A nanobody against an Asticcacaulis protein-tyrosine-phosphatase

The target is this phosphatase sequence, possibly one domain of the protein: MSPRNILFLCSYNAGRAMVAKGILNAFASPDYRAFAAGDEPEPTPCPEALSVLARHLETVQGVRVKHWSVFTRLGAPKIDVVISLCNNAMGEICPVTLPGRPLTAHWNITDPSMATDAAARRAAFEQVYQELYARITDLIEIPLTKQGKKLEKTINAIGWLNARAA

The starting nanobody is: QVQLQESGGGLVQPGGSLRLSCAASGSISGAVYLGWYRQAPGKQREQVATILPGDKLRYADSVKGRFTISRDNAKNTVYLQMNSLKPEDTAVYYCNANFLTGDLDPVDSWGQGTQVTVSS

Folding the sequences together gives this model.
């Protein structure tokens, strides 16, 4: 039984995508498998993303962030859904060009690393965790039999409805 | 990788009870996800009951109030107490455990499954 493969994508260091990967893989395996990627990933993971995950998921070790193009290679996992976390209103662009024509969705989340001091940044990453937790909780309640454009629409609506509630 | 073995399945009349056990070959205290799934003939596998991070419990709507998941870390065992059984609970029941690696990748272990049949 193959899981539904979800790629979370954001630009820079993929901090938001890493948080989303941790949540989905902890709460929804084996039905889902999450991946995280960035457009210009740093070799060292964002420490605030690691810290927020460690607070909620007990243990987290060094995580390497991948460039999204690794998912275009022969032998890469087939991605069923790409969820972009970029905030387009702030000019952040997440390219989405993968083989297999995955479904695409957009969950705008403000880059928490834009906060300038350590306390504000810690609080911003906690807020990102809570926003992603709520959306991922809604995602995993979608019947696994839902497919295609109806599924894509539902996943996009999760991002839109939760943003209004914030 | 932890190996899982279910036991306690069988034939039971409607309204009856069964207790499933899932013995692990190693420690389950570090698992981020411990759960029971079931699959009836011709249907997709469905989640029944899970223990999530922070010891939060999640049940399928169809079993709430009738089924109880628990664990005993000292015995490396997960249990499913099934009460007020109905014919629609007939399925193969699978135990699942998930551990996260340092790269936040899941390592899932599955049992072989145990048959539960509810009929008169």
């Amino acid at each position: 039984m193959s899981p539904r493969n979800i790629l979370f994508l954001c630009s820079y260091n993929a901090g938001r995508a890493m948080v989303a990967k941790g949540i989905l893989n902890a709460f929804a395996s084996p039905d889902y498998r999450a991946f995280a990627a960035g457009d210009e990933p740093e070799p060292t993971p964002c420490p605030e993303a690691l810290s927020v995950l460690a607070r909620h998921l007990e243990t987290v070790q060094g995580v390497r962030v991948k460039h999204w193009s690794v998912f275009t290679r022969l032998g890469a996992p087939k991605i069923d859904v790409v969820i972009s976390l970029c905030n387009n209103a702030m000019g952040e662009i997440c390219p989405v060009t993968l083989p297999g024509r995955p479904l695409t969705a957009h969950w705008n989340i403000t880059d928490p690393s834009m906060a300038t001091d350590a306390a504000a940044r810690r609080a911003a990453f906690e807020q990102v965790y809570q926003e992603l937790y709520a959306r991922i909780t809604d995602l995993i309640e979608i019947p696994l039999t839902k497919q295609g454009k109806k599924l894509e629409k539902t996943i996009n609506a999760i991002g839109w409805l939760n943003a209004r509630a914030a | 990788q932890v190996q899982l073995q279910e036991s306690g399945g069988g034939l039971v009349q409607p309204g009856g009870s069964l207790r499933l056990s899932c013995a692990a070959s190693g420690s389950i205290s570090g698992a981020v996800y411990l759960g029971w799934y079931r699959q009836a003939p011709g249907k997709q596998r469905e989640q029944v009951a899970t223990i999530l991070p922070g010891d939060k419990l999640r049940y399928a709507d169809s079993v709430k109030g009738r089924f109880t998941i628990s664990r005993d870390n000292a015995k490396n065992t997960v249990y499913l107490q099934m009460n007020s059984l109905k014919p629609e609970d007939t399925a193969v029941y699978y135990c699942n455990a998930n551990f996260l690696t340092g790269d936040l990748d899941p390592v899932d272990s599955w049992g072989q499954g145990t048959q539960v049949t509810v009929s008169s």

The site takes in a helical stretch of the target from M18 to F27, the following loop through P30, and R33 on a strand. Alongside lie helical L53, H56 and Y133 and a loop from L57 to K66. Numbering is sequential along each chain, with no antibody scheme. All structures here are computed, and every verdict on binding comes from a prediction about the interface, not a measurement.

The starting design is the current lead at the outset. Its CDR1 and CDR2 cover target A26 to P30, while CDR3 lies across K21, N25 and R33 and reaches the loop around V63.

The first variant combines L52F and L104K and is predicted to weaken binding sharply. In the lead, binder L52 rests against target F27, and L104 sits among K21, G22, L53, V60 and V63, its backbone hydrogen bonded to N25. The variant has no reliable docking, so its contacts cannot be read. A charge in that largely hydrophobic pocket is a plausible cost, though the bulkier F52 may contribute.

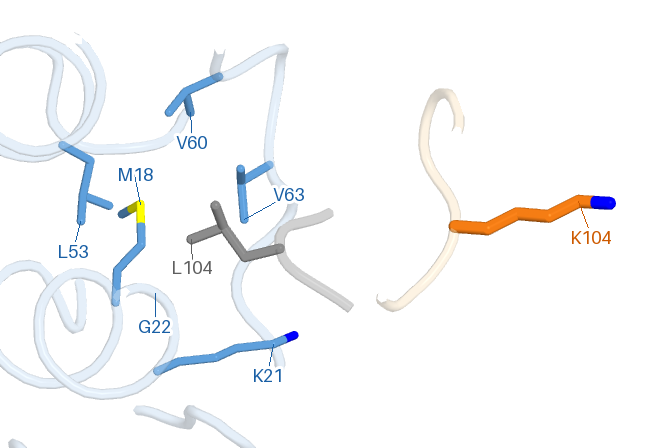
L104K overlaid on the earlier pose near target K21, L53, V60 and V63, with the old side chain gray, the new one orange and target residues blue. The close-ups each come from a single predicted structure, whose polar contacts are dashed; a bond that most other predictions lack is treated as absent in the text.

Y33L with P106E is computed to be strongly unfavorable. Binder Y33 lies over target F27, S29 and P30, and P106 touches N25, S29 and R33. Again no dependable pose emerges. Glutamate might seem suited to R33, but replacing proline also frees the CDR3 backbone, and the two mutations cannot be separated.

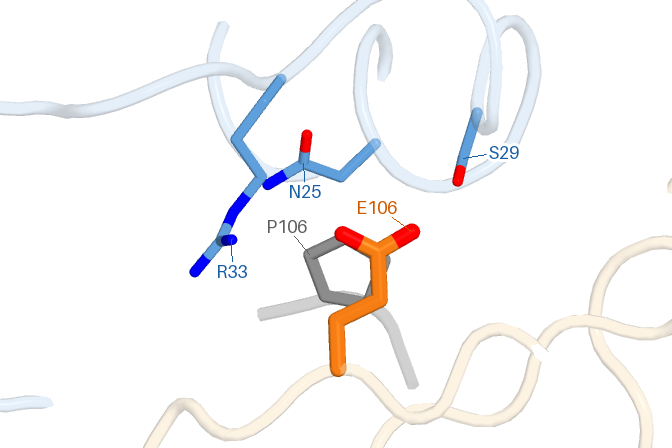
P106E overlaid on the earlier pose beside target N25, S29 and R33.

P106Y alone is expected to give a much weaker binder. The proline's fit against target N25, S29 and R33 gives way to an uncertain placement of the whole nanobody. This substitution is sufficient by itself, perhaps because the position needs a compact residue or proline's restraint on the loop.

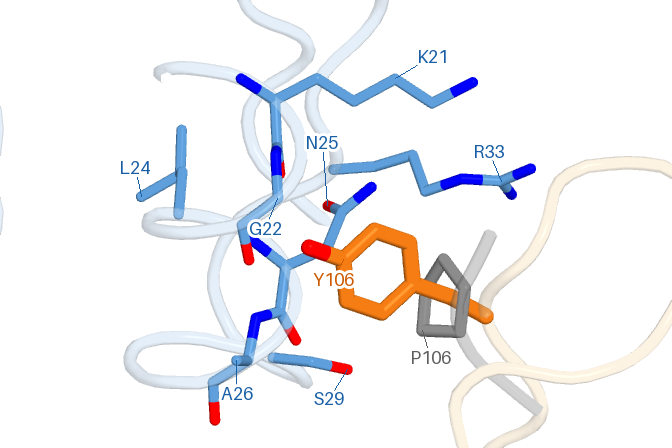
P106Y overlaid on the earlier pose near target N25, A26, S29 and R33.

Pairing V32W with G102M is predicted to weaken binding greatly. Binder V32 meets target A26, while G102 only grazes Q61, G62 and V63. Both mutations add considerable bulk, and the resulting complex is not credibly defined. Crowding is possible at either place.

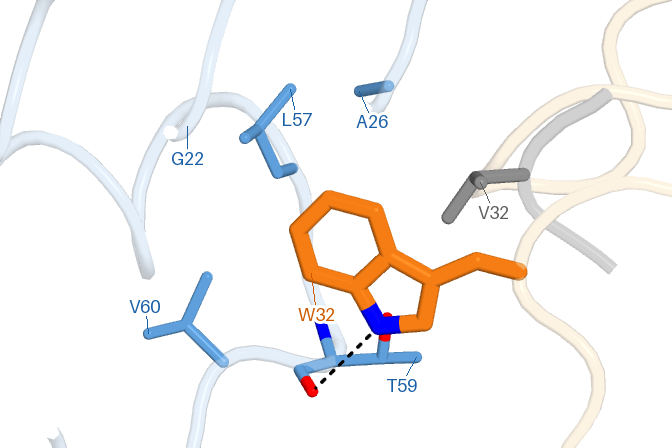
V32W with target G22, A26, L57, T59 and V60.

The combination of L52V and L100R is computed to be highly unfavorable. It shortens the binder side chain on target F27 and puts a long, charged one where L100 covers N25 and A26. Either could spoil a close nonpolar fit, but the model offers no trustworthy arrangement to check.

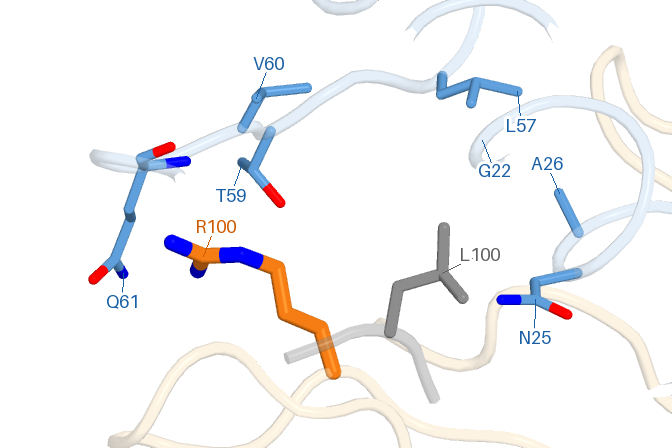
L100R overlaid on the earlier pose near target G22, N25, A26 and L57.

With G102A and L104R, the nanobody is expected to be a far weaker binder. No convincing pose remains. As with lysine, a positive charge replaces the leucine lying against target L53, V60 and V63, although the added methyl at binder position 102 could also disturb the turn.

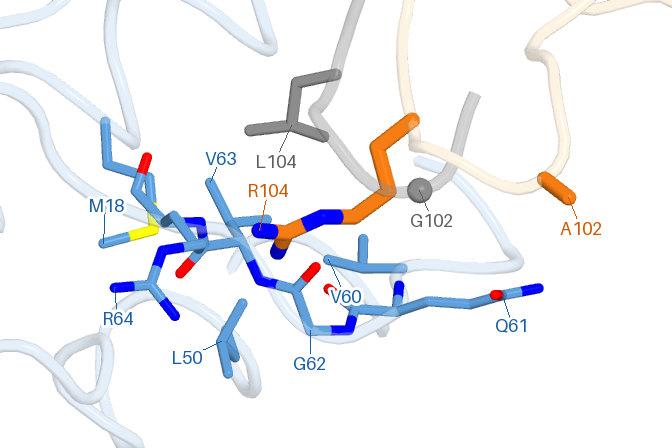
L104R and G102A overlaid on the earlier pose near target M18, V60, Q61 and V63.

N98I together with P106F is predicted to weaken binding severely. Binder N98 hydrogen bonds to the backbone of target N25, which an isoleucine side chain cannot do, and phenylalanine at 106 resembles the tyrosine already tried. Both are reasonable suspects, and the docking is too uncertain to choose between them.

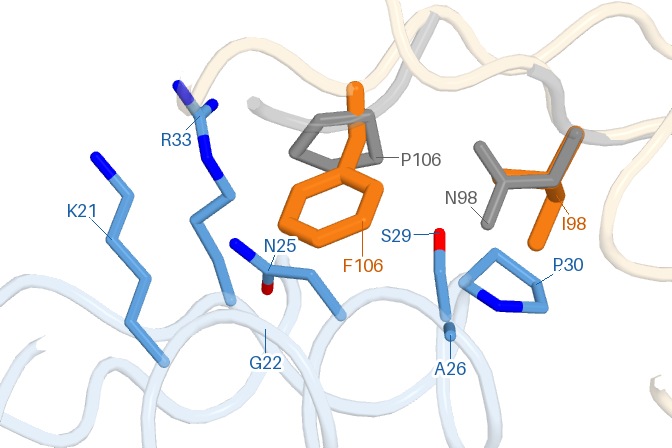
P106F and N98I overlaid on the earlier pose near target N25, S29, P30 and R33.

L104S plus P106Y is also computed to be very unfavorable, with no well-defined complex. Serine would leave much of the pocket by target L53 and V63 empty. Since P106Y has a similar effect alone, however, this says little about the serine.

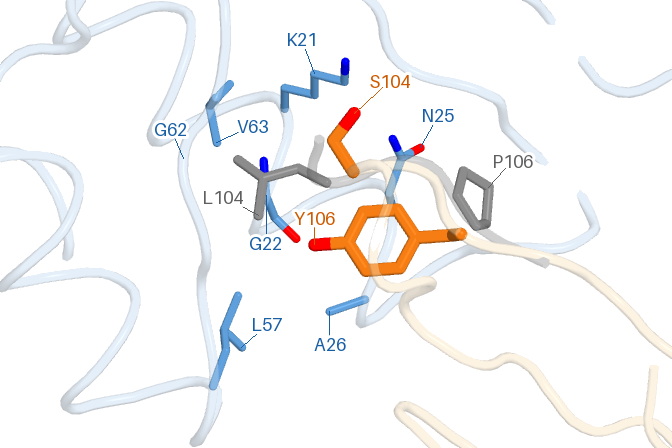
P106Y and L104S overlaid on the earlier pose near target K21, G22, N25 and V63.

The single mutation Y33Q is predicted to strengthen binding greatly, and this variant becomes the current lead. Where tyrosine lay across target F27, S29 and P30, glutamine hydrogen bonds to the backbone of A26 and S29. The end of a helix typically exposes carbonyls, and a flexible amide seems to suit this one better than a ring does. The gain comes despite binder Y37 and W110 leaving P30 and D103 losing its bond to the R64 backbone.

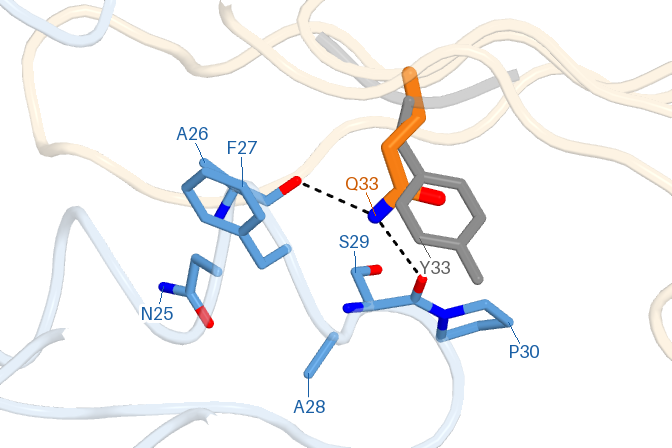
Y33Q beside target A26, F27, S29 and P30.

On that background, P53G is computed to be unfavorable. Binder P53 nestles against target F27 and L57, whereas glycine hardly reaches F27. Binder Q33 also loses its backbone partner at A26, and R58 its partner at F27, even as Y37 and W110 return to P30. The proline probably supplies both hydrophobic surface and a firm CDR2 shape.

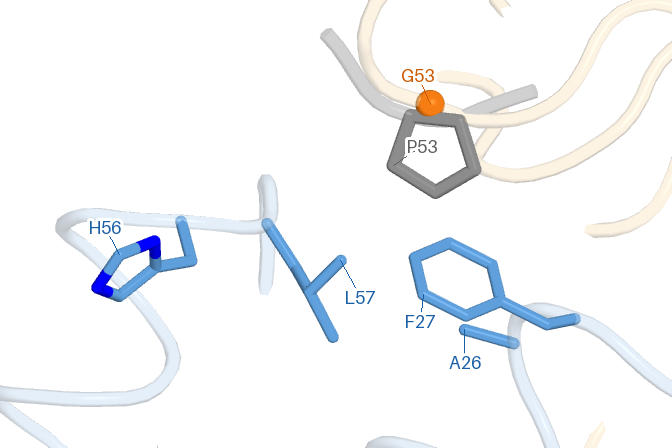
P53G near target A26, F27, H56 and L57.

The variant carrying G54E and D105F is expected to be a stronger binder and takes over as the current lead. Binder G54 had no consistent partner, but glutamate lies against target H56 and hydrogen bonds to it. F105 gives up the aspartate's salt bridges to K21 and R33 while staying against R33, a reasonable neighbor for an aromatic ring. Binder D103 now forms a salt bridge with K21 and a main-chain bond with Q61, and Q33 adds a bond to the F27 backbone. Either mutation, or both, could account for the gain.

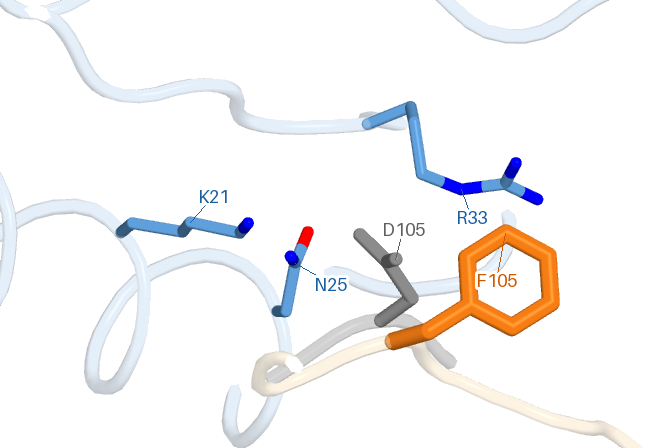
D105F with target K21, N25 and R33.

Adding L100S and G102N is predicted to weaken binding markedly. The nanobody no longer settles into a reliable pose. Serine removes most of the leucine's cover over target N25 and A26, and asparagine replaces a glycine that merely brushes Q61 and G62. The glycine may matter for the turn, but it is never changed alone.

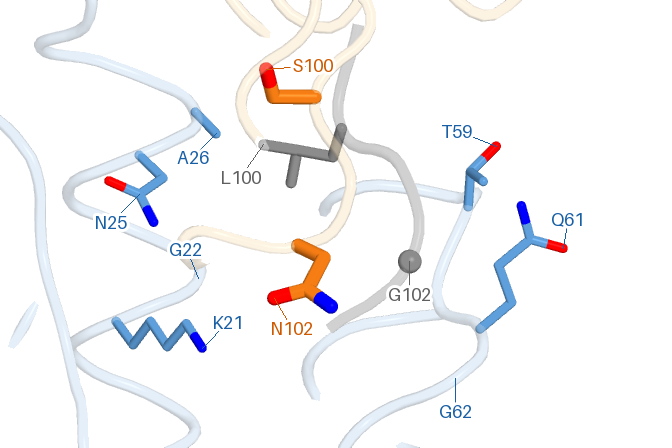
L100S and G102N overlaid on the earlier pose near target N25, A26, Q61 and G62.

L104F is computed to be unfavorable. The ring keeps the leucine's contacts and extends to target M18 and L50, but neighboring binder D103, while gaining a contact with V63, loses its hydrogen bonds to the backbone of Q61, G62 and R64. The larger residue appears to fill the pocket at the expense of the adjacent loop pairing.

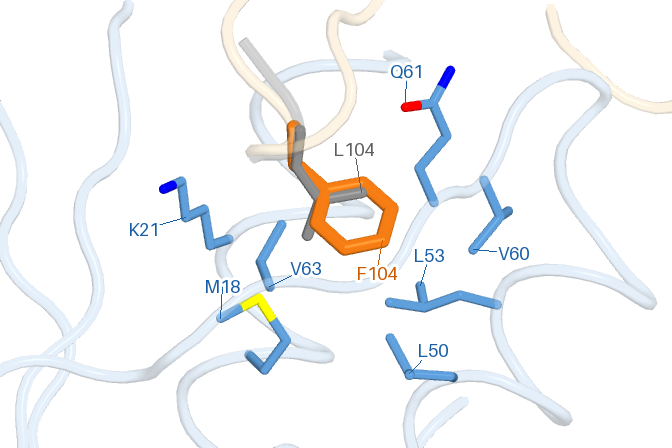
L104F among target M18, K21, L50, L53, V60 and V63.

F105W with P106V is expected to make a weaker binder. Tryptophan stays on target R33 and reaches F35, while valine keeps N25 and S29 but loses R33. Hydrogen bonds also disappear from binder Q33 to F27, N98 to N25 and D103 to Q61. These scattered losses suggest a shift in how the loops sit, which either mutation might cause.

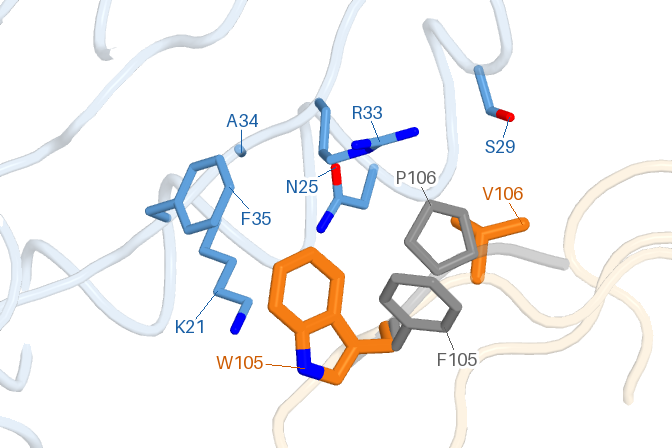
F105W and P106V near target N25, S29, R33 and F35.

Changing the new glutamate, E54L, is predicted to weaken binding. Leucine cannot hydrogen bond to target H56 and makes only glancing contact with it, and binder K56 comes away from Y133. This supports a useful polar role for E54, though it does not tell us what D105F contributes.

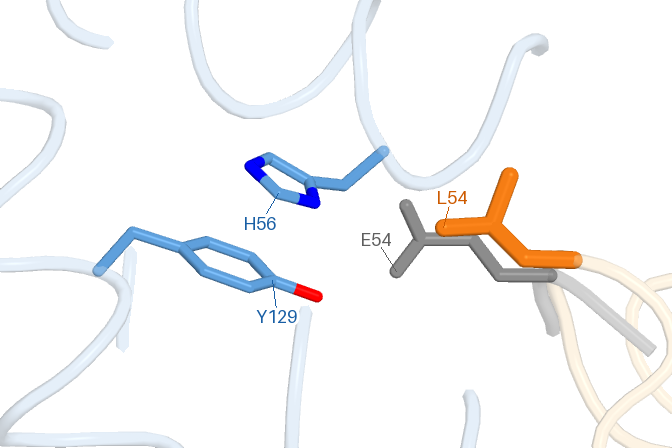
E54L near target H56 and Y129.

K56R and N98R together are computed to be favorable, and both are kept. Binder R56 retains the lysine's contact with target Y133 and adds a hydrogen bond. R98 bonds to the backbone of both N25 and A28, where asparagine reached only N25. Binder Q33 switches from the S29 backbone to A28, while L104 loses V60 and P106 loses S29. Arginine's reach and multiple donors plausibly help, though the credit cannot be divided.

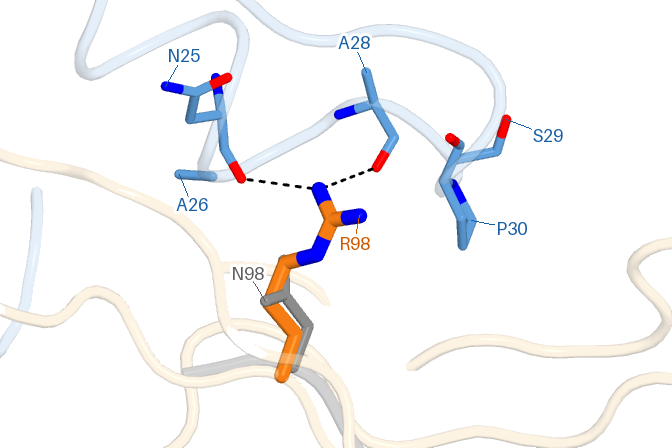
N98R beside target N25, A26, A28, S29 and P30.

This variant is the best of the run. It carries Y33Q, G54E, K56R, N98R and D105F, has a confidently modelled interface, and is expected to be a much stronger binder than the starting design.

Its sequence is: QVQLQESGGGLVQPGGSLRLSCAASGSISGAVQLGWYRQAPGKQREQVATILPEDRLRYADSVKGRFTISRDNAKNTVYLQMNSLKPEDTAVYYCNARFLTGDLFPVDSWGQGTQVTVSS

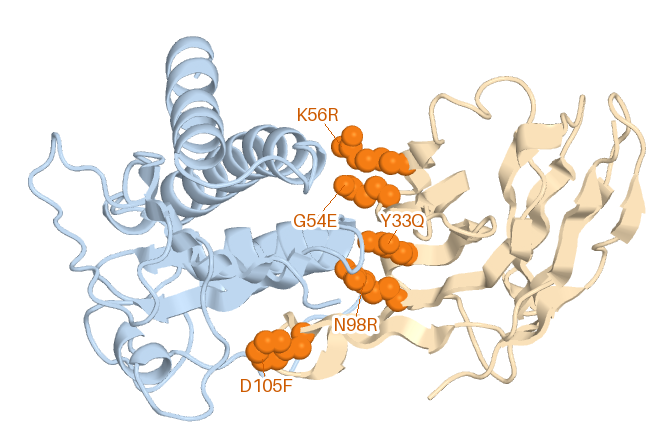
The final complex, with the target pale blue, the binder pale orange and the side chains that differ from the start as orange spheres.

The predictions favor a binder that offers hydrogen bond donors to the target backbone from N25 to A28, here through Q33, R58 and R98, with glutamine at 33 the clearest single gain. Around these they favor modest nonpolar side chains: binder V32 and L100 on target A26, L52 and P53 on F27, and L104 in the pocket by L53 and V63. At the edges, binder E54 suits target H56, R56 suits Y133, and F105 is accommodated against R33. Binder D103 pairs with target K21 and K66 and with the backbone of the Q61 to R64 loop.

The predictions argue against glycine at binder position 53, leucine at 54, phenylalanine at 104 and tyrosine at 106. Charge at 104, other replacements of P106, and changes to V32, L52, L100 or G102 also look unpromising, though that evidence comes only from paired mutations. Extra bulk in CDR3 is best avoided where it costs hydrogen bonds to the target backbone.